# Tuning an antibody Fv against a UPF0235 protein

The surface this antibody covered was mostly β-strand, with a short loop carrying a proline and an aspartate, and hydrophobic patches set among charged side chains. It belonged to our target, the UPF0235 protein DEA31_01000 from Alphaproteobacteria.

The target sequence was: MNDSKRTFNVRVIPRARQNRVEIAPDGMLRVHTTAAPADGAANAAVIKMLAAHFDVPKTSIQIVRGASARDKVIQF

We started from this Fv: VH: QVQLQQSGPRLVRPSQTLSLTCAISGDSITSNNVAWSWIRQSPSRGLEWLGRTYVSIKPKNYYAVSVKSRITVNPDTSRNQFTLQLNSVTPEDTALYYCARFGVDPENYEKSAYWGQGTLVTVSS VL: QSALTQPASVSGSPGQSITISCTGTSSNIGGYDYVSWYQQHPDKAPKVLLYDVSNRASGVSSRFSGSKSGNTASLTISGLQAEDQADYHCSSQDGDEREVFGGGTKLTVL

Backbone model:
């Protein structure tokens, strides 16, 4: 079993018209969320969207940096 | 220091396939938040994005509309390189071809671009 | 025809400021905050100056600045120096899948 975790830089774009994950041409993941930029609810929405994007369980995704910021580092 | 070293033929005949290789040193092709791209340059068209591949974000290729029926970009993780194949070339494909790495630094969120040295490819009989 | 329109050439004297425009559409410059500017000296690969409209790449002088309004992005070079003589290219995301470049601008320092 591979114990290594993957780490990605993510930019959250709150108050978007719809939820979607976009891969920018420079490799940044942009997470467009309808949620307001509140810390708890927005982060839960972001984790749910990234879990769907990567096809992994939500519980495997951790925000390891930038929990209160639009620029986040995730790990799974 | 990241470096991209290009190789491949400099003369290709019309109707043949143009194949170029971009070897990566100082980084892994599997690096997160990185796009591996091909761009060409000619006096008449300037810089023209051809396509890109992602490896670790989600393996997926994106191609310019003008070449999408003829282009393939392939990562090769075992050799730490990626290739361009452009089928059915014509003299209009004569250009200086660049590979490039576009990425985001995980520590400071700075974006970077590294370009290969360029390969001038002439398509002629 | 390039998807983004740049002037073919601009010129300026040392110490002056110049601005290079890059005009696209709502599907690229107007729709995304992903505009990059590249400097290219003769016989060299392009070098990124700015990304995300206005962010300077590491090691790039504060004399280089960027902005956009509507469908037009701008590169401004202040305190013009002889080594700034080069070709300048803009690029933008074009929809979710594509990327486009301008035709390039030759800057001459007189």
């Amino acid at each position: 079993m591979n114990d290594s975790k993957r780490t990605f830089n993510v930019r959250v774009i709150p108050r978007a018209r719809q939820n979607r994950v976009e891969i920018a041409p420079d490799g940044m993941l942009r997470v467009h969320t309808t949620a307001a930029p509140a810390d708890g609810a927005a982060n839960a929405a972001v984790i749910k969207m990234l879990a769907a994007h990567f096809d992994v369980p939500k519980t495997s995704i951790q925000i390891v940096r930038g929990a209160s910021a639009r620029d986040k580092v995730i790990q799974f | 220091q990241v470096q991209l070293q290009q190789s491949g033929p400099r003369l290709v005949r019309p109707s043949q396939t143009l194949s170029l290789t971009c070897a990566i040193s100082g980084d892994s092709i599997t690096s997160n938040n990185v796009a591996w791209s091909w761009i060409r340059q000619s006096p008449s068209r300037g810089l023209e994005w051809l396509g890109r591949t992602y490896v670790s974000i989600k393996p997926k290729n994106y191609y310019a509309v003008s070449v999408k029926s003829r282009i393939t970009v392939n990562p090769d993780t075992s050799r730490n390189q990626f290739t361009l194949q452009l089928n059915s070339v014509t003299p209009e494909d004569t250009a200086l071809y660049y590979c490039a790495r576009f990425g985001v630094d995980p520590e400071n969120y700075e974006k970077s671009a590294y370009w290969g040295q360029g390969t001038l490819v002439t398509v002629s009989s | 025809q390039s998807a983004l329109t740049q002037p073919a050439s601009v010129s300026g004297s040392p110490g002056q400021s110049i601005t290079i425009s890059c005009t696209g559409t709502s599907s690229n410059i107007g729709g995304y905050d992903y505009v990059s500017w590249y400097q290219q000296h003769p016989d060299k690969a392009p070098k990124v100056l700015l990304y995300d409209v206005s962010n300077r790449a590491s090691g790039v002088s504060s004399r280089f600045s960027g902005s956009k309004s509507g469908n037009t992005a701008s590169l401004t070079i202040s305190g013009l120096q002889a080594e700034d003589q080069a070709d300048y290219h803009c690029s933008s995301q074009d929809g979710d899948e594509r990327e486009v470049f301008g035709g390039g601008t030759k800057l001459t320092v007189l």

Every structure and every effect on binding was computed with a model rather than measured. I will mark antibody residues HC for heavy chain and LC for light chain; unmarked residues are the target's. Numbering ran sequentially along each chain, without a standard antibody scheme. In each round, a script made one mutation in the working design, the best one so far.

## Round 1: HC Asn32→Gln

HC Asn32→Gln, in CDR-H1, left predicted binding about the same. The asparagine had hydrogen-bonded to the backbone of target Thr7 and rested against Thr7 and Phe8. Glutamine kept that bond while lying against Arg6 and Phe8, so either amide seemed able to do the job. We kept the starting design.

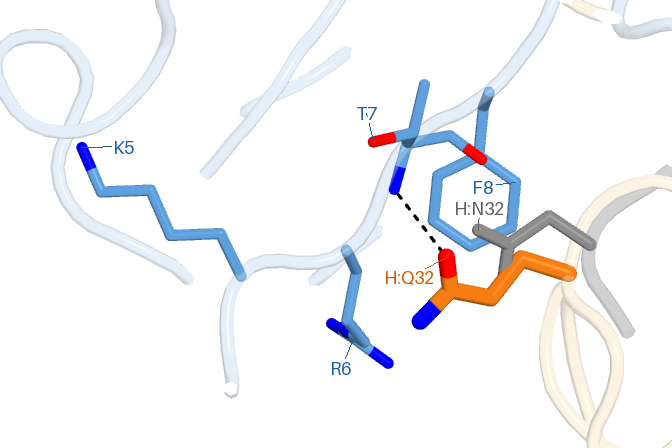
HC Asn32→Gln is shown with the old side chain in gray, the new one in orange, and target Lys5, Arg6, Thr7 and Phe8 in blue. Here and below, any dashes link polar atoms that lie close in one sampled model; only those that persist from model to model count as bonds in the text.

## Round 2: LC Glu99→Asp

LC Glu99→Asp, in CDR-L3, gave a poorer predicted binder. Glutamate had leaned on target Pro25, which aspartate hardly reached, and LC Gln93 lost its hydrogen bonds to Glu22 and Arg30. Since the charge was unchanged, the shorter reach was the likely problem. Glutamate stayed.

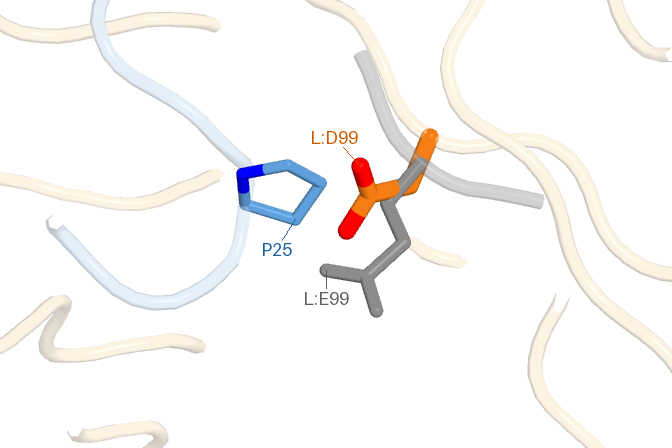
LC Glu99→Asp is shown beside target Pro25.

## Round 3: LC Gln93→Phe

With LC Gln93→Phe, also in CDR-L3, the Fv was expected to be a stronger binder. Glutamine had touched target Pro25 and hydrogen-bonded to Glu22 and Arg30. Phenylalanine gave up the bonds and packed against those same residues, while LC Tyr32 picked up a hydrogen bond to Glu22.

Why would a ring suit charged neighbors? Glutamate and arginine have hydrocarbon stems, and together with proline these probably offered a nonpolar surface. This became the working design.

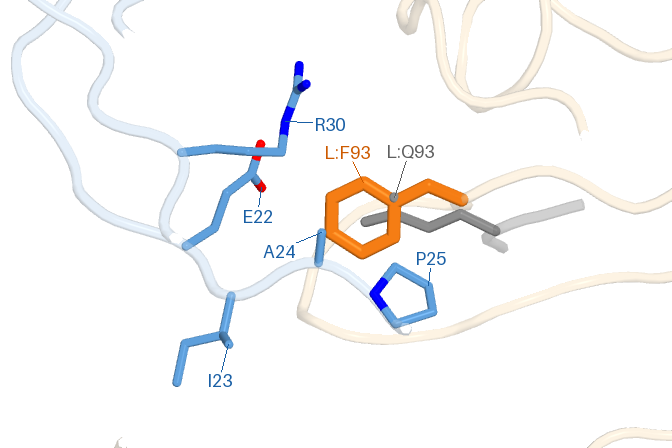
LC Gln93→Phe is shown with target Glu22, Ile23, Ala24, Pro25 and Arg30.

## Round 4: LC Tyr34→Leu

LC Tyr34→Leu, in CDR-L1, produced a comparable predicted binder. Tyrosine had covered target Ala24, Pro25 and Asp26, with a hydrogen bond to Asp26; leucine met Arg30 instead. The contacts did not explain why so much could change at so little cost. We retained tyrosine.

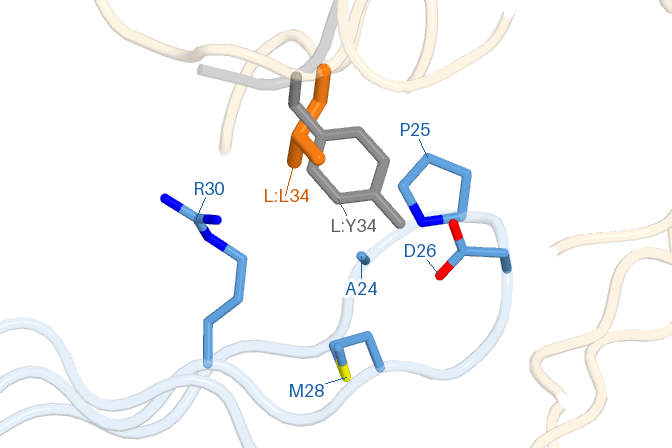
LC Tyr34→Leu appears with target Ala24, Pro25, Asp26, Met28 and Arg30.

## Round 5: HC Tyr109→Phe

HC Tyr109→Phe, in CDR-H3, made a better predicted binder. Tyrosine had sat against target Asp71 and Val73 and hydrogen-bonded to the Asp71 backbone. Without the hydroxyl that bond disappeared, but the ring also reached Asn9, Met28 and Lys72. Perhaps it settled more snugly once it had no polar group to satisfy. We carried this mutation forward.

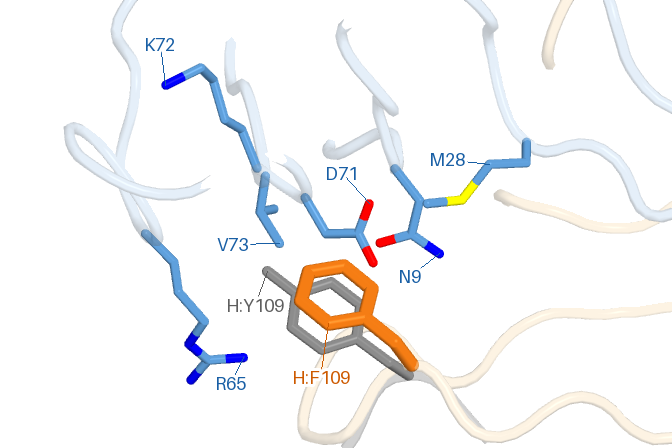
HC Tyr109→Phe appears among target Asn9, Met28, Arg65, Asp71, Lys72 and Val73.

## Round 6: HC Ser56→Lys

After HC Ser56→Lys, in CDR-H2, the Fv was expected to bind about as well as before. A backbone hydrogen bond from serine to target Arg6 gave way to a bond from lysine to the Asp3 backbone and contact with Phe8. Meanwhile, HC Ile57 lost touch with Leu29, so gains and losses may have canceled. Serine remained.

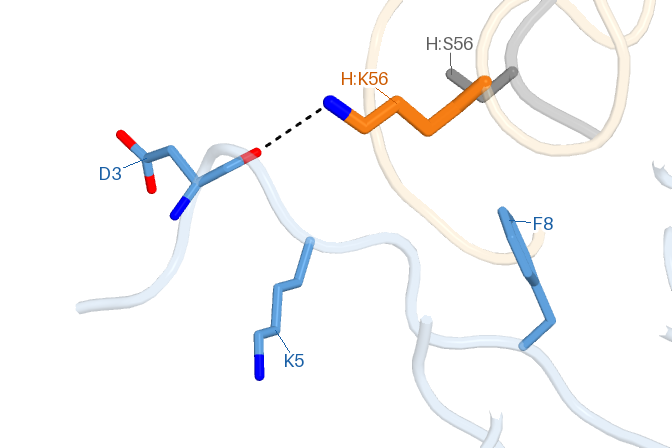
HC Ser56→Lys is drawn with target Asp3, Lys5 and Phe8.

## Round 7: LC Phe93→His

LC Phe93→His yielded a poorer predicted binder. Histidine still met target Pro25 and formed a hydrogen bond to Arg30, but lacked phenylalanine's packing against Glu22 and Arg30. As in round 3, nonpolar coverage appeared to be worth more here than hydrogen bonding. We kept phenylalanine.

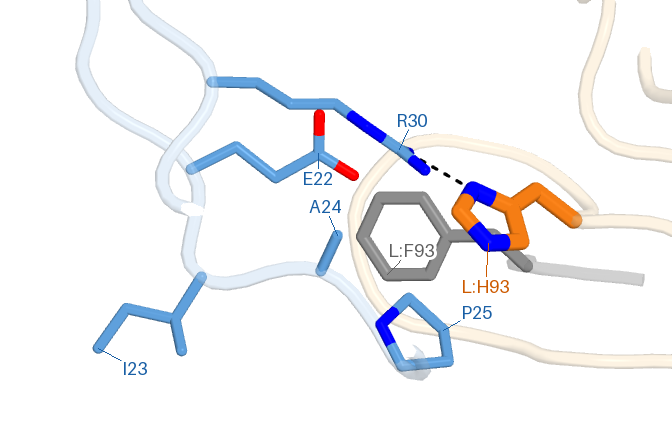
LC Phe93→His is drawn with target Glu22 through Pro25, and Arg30.

## Round 8: HC Phe109→Ile

With HC Phe109→Ile, the design was expected to be a weaker binder. The ring had spanned target Asn9, Met28, Asp71, Lys72 and Val73, whereas isoleucine only grazed Asn9, Met28 and Val73. Being hydrophobic was apparently not enough without the reach and flat face of a ring. The mutation was dropped.

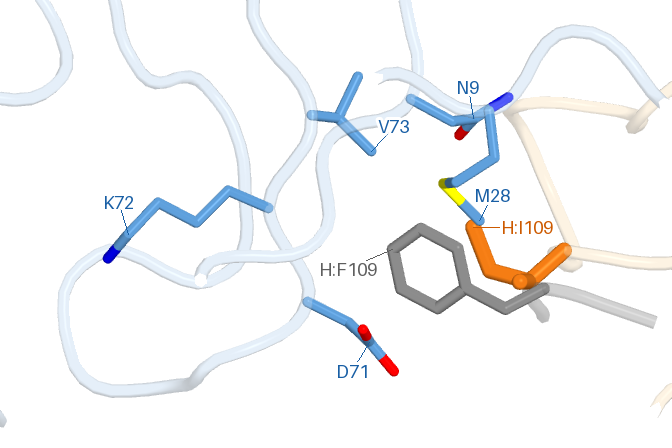
HC Phe109→Ile is shown among target Asn9, Met28, Asp71, Lys72 and Val73.

## Round 9: HC Gly103→Thr

HC Gly103→Thr, in CDR-H3, gave a better predicted binder. Glycine and threonine alike only brushed target Asp26, so the local contacts did not explain it. Elsewhere, HC Asn32 gained contact with Thr7 and the backbone of HC Ile57 bonded to His53, while some packing was lost, including that of HC Phe109 on Met28.

Threonine restricts a backbone more than glycine does and might have steadied the loop, though that was conjecture. It joined the working design.

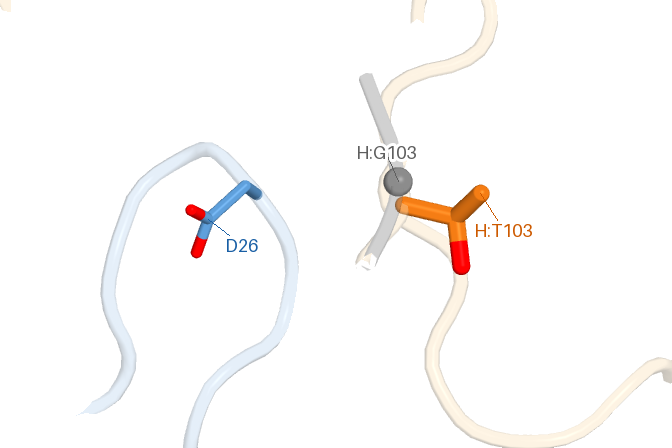
HC Gly103→Thr appears beside target Asp26.

## Round 10: HC Val104→Glu

Next door, HC Val104→Glu made a far poorer predicted binder. Valine had nestled against target Asp26 and Met28, its backbone hydrogen-bonded to Asn9. The mutant could not be placed reliably on the target, leaving no new contacts to interpret. Plausibly, a negative charge was unwelcome beside an aspartate and a nonpolar methionine. Valine stayed.

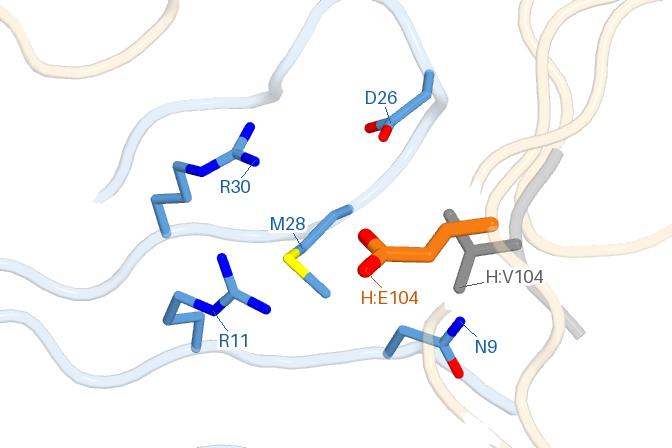
HC Val104→Glu is drawn with target Asn9, Arg11, Asp26, Met28 and Arg30.

## Round 11: HC Asn32→Gln

HC Asn32→Gln, tried on the updated working design, again left predicted binding essentially unchanged. Asparagine's packing against target Thr7 and Phe8 was exchanged for contact with Arg6 and hydrogen bonds to the Lys5 and Thr7 backbones. It looked like an even trade, and we kept asparagine.

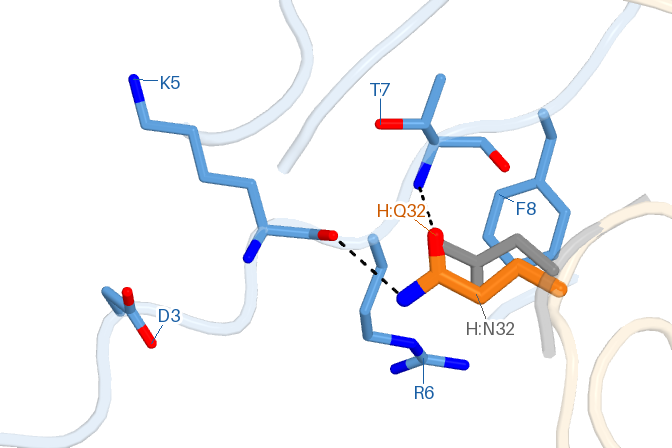
HC Asn32→Gln appears with target Asp3 and Lys5 through Phe8.

## Round 12: HC Phe102→Tyr

The Fv carrying HC Phe102→Tyr, in CDR-H3, was expected to be a weaker binder. Either ring lay against target Asp26, and contacts were even gained elsewhere, so the interface offered no clear explanation. The added hydroxyl found no hydrogen-bond partner on the target and may have been costly to shield from water. Phenylalanine remained.

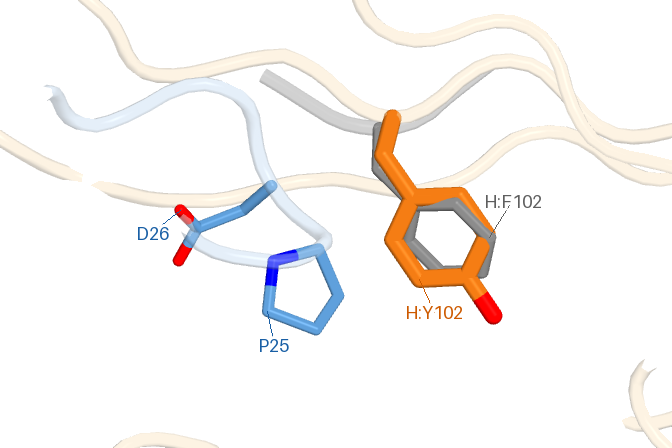
HC Phe102→Tyr is shown beside target Pro25 and Asp26.

## Round 13: LC Glu99→Trp

LC Glu99→Trp produced a much poorer predicted binder. Tryptophan touched target Pro25 as glutamate had, but the heavy chain's contacts shifted: HC Ile57 left Ile23 and Gly27 for Arg6 and Phe54. The bulky ring may have pushed the antibody into a less favorable pose. We set it aside.

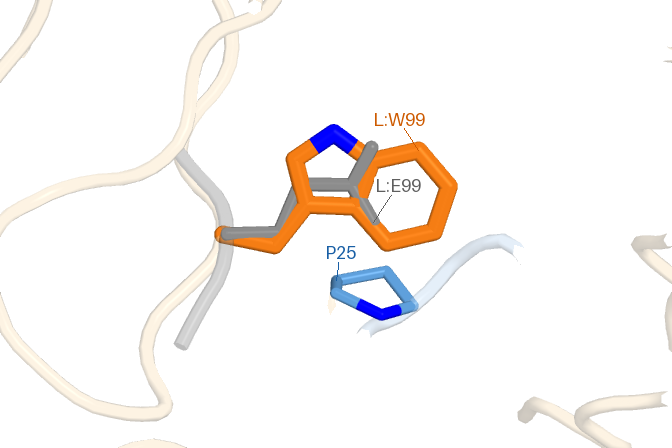
LC Glu99→Trp is shown at target Pro25, with the old binder superimposed on the new pose.

## Round 14: HC Ile57→Met

With HC Ile57→Met, in CDR-H2, a weaker binder was expected. Isoleucine had fitted against target Phe8, Ile23, Gly27 and Leu29, with a backbone hydrogen bond to His53. Methionine kept Phe8 and Ile23 and reached Phe54, but lost the rest. This patch seemed to prefer a compact, branched side chain to a long, flexible one. Isoleucine stayed.

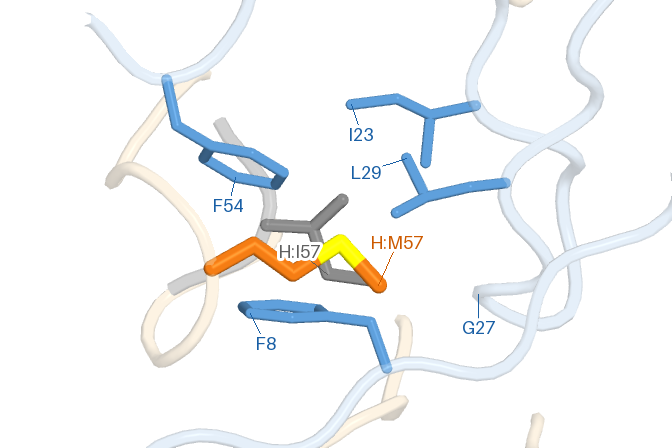
HC Ile57→Met appears among target Phe8, Ile23, Gly27, Leu29 and Phe54.

## Round 15: LC Phe93→His

LC Phe93→His, now alongside HC Thr103, was once more a poorer predicted binder. This time histidine kept the packing against target Glu22, Pro25 and Arg30 and added hydrogen bonds to Glu22 and Arg30. It missed Ala24, however, and LC Tyr32 lost its bond to Glu22. The new bonds presumably failed to repay the cost of burying a more polar ring, and the working design stood.

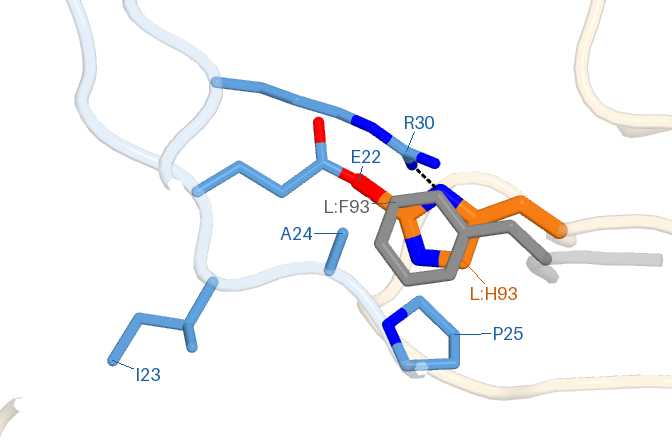
LC Phe93→His is shown with target Glu22, Ile23, Ala24, Pro25 and Arg30.

## LC Gln93→Phe, HC Tyr109→Phe and HC Gly103→Thr together

The best design overall carried these three mutations. It was a far better predicted binder than the starting Fv, and its interface was modeled with confidence.

Its sequence was: VH: QVQLQQSGPRLVRPSQTLSLTCAISGDSITSNNVAWSWIRQSPSRGLEWLGRTYVSIKPKNYYAVSVKSRITVNPDTSRNQFTLQLNSVTPEDTALYYCARFTVDPENFEKSAYWGQGTLVTVSS VL: QSALTQPASVSGSPGQSITISCTGTSSNIGGYDYVSWYQQHPDKAPKVLLYDVSNRASGVSSRFSGSKSGNTASLTISGLQAEDQADYHCSSFDGDEREVFGGGTKLTVL

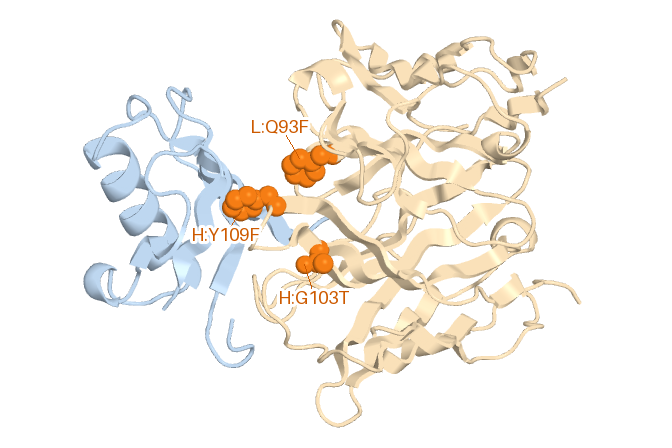
The whole final complex is shown with the target in pale blue, the binder in pale orange, and the side chains that differ from the start as orange spheres.

So what did this target want? The predictions favored nonpolar aromatic rings at LC position 93, over Glu22, Pro25 and Arg30, and at HC position 109, over Asn9 and Asp71 through Val73. Around Asp26, they preferred HC Phe102 to tyrosine, HC Thr103 to glycine and HC Val104 to glutamate. They also favored branched HC Ile57 on the hydrophobic patch of Phe8, Ile23 and Leu29, and the reach of LC Glu99 at Pro25. HC Asn33 and HC Tyr54 hydrogen-bonded to the target's backbone but were never varied, while HC positions 32 and 56 and LC position 34 tolerated the alternatives tried.

Above all, the predictions argued against a negative charge at HC position 104 and a bulky ring at LC position 99. They also disfavored making the phenylalanines more polar, shortening HC Phe109 or LC Glu99, and replacing HC Ile57 with a flexible chain. On this surface, a well-fitted nonpolar ring repeatedly did more for predicted binding than a side chain offering extra hydrogen bonds.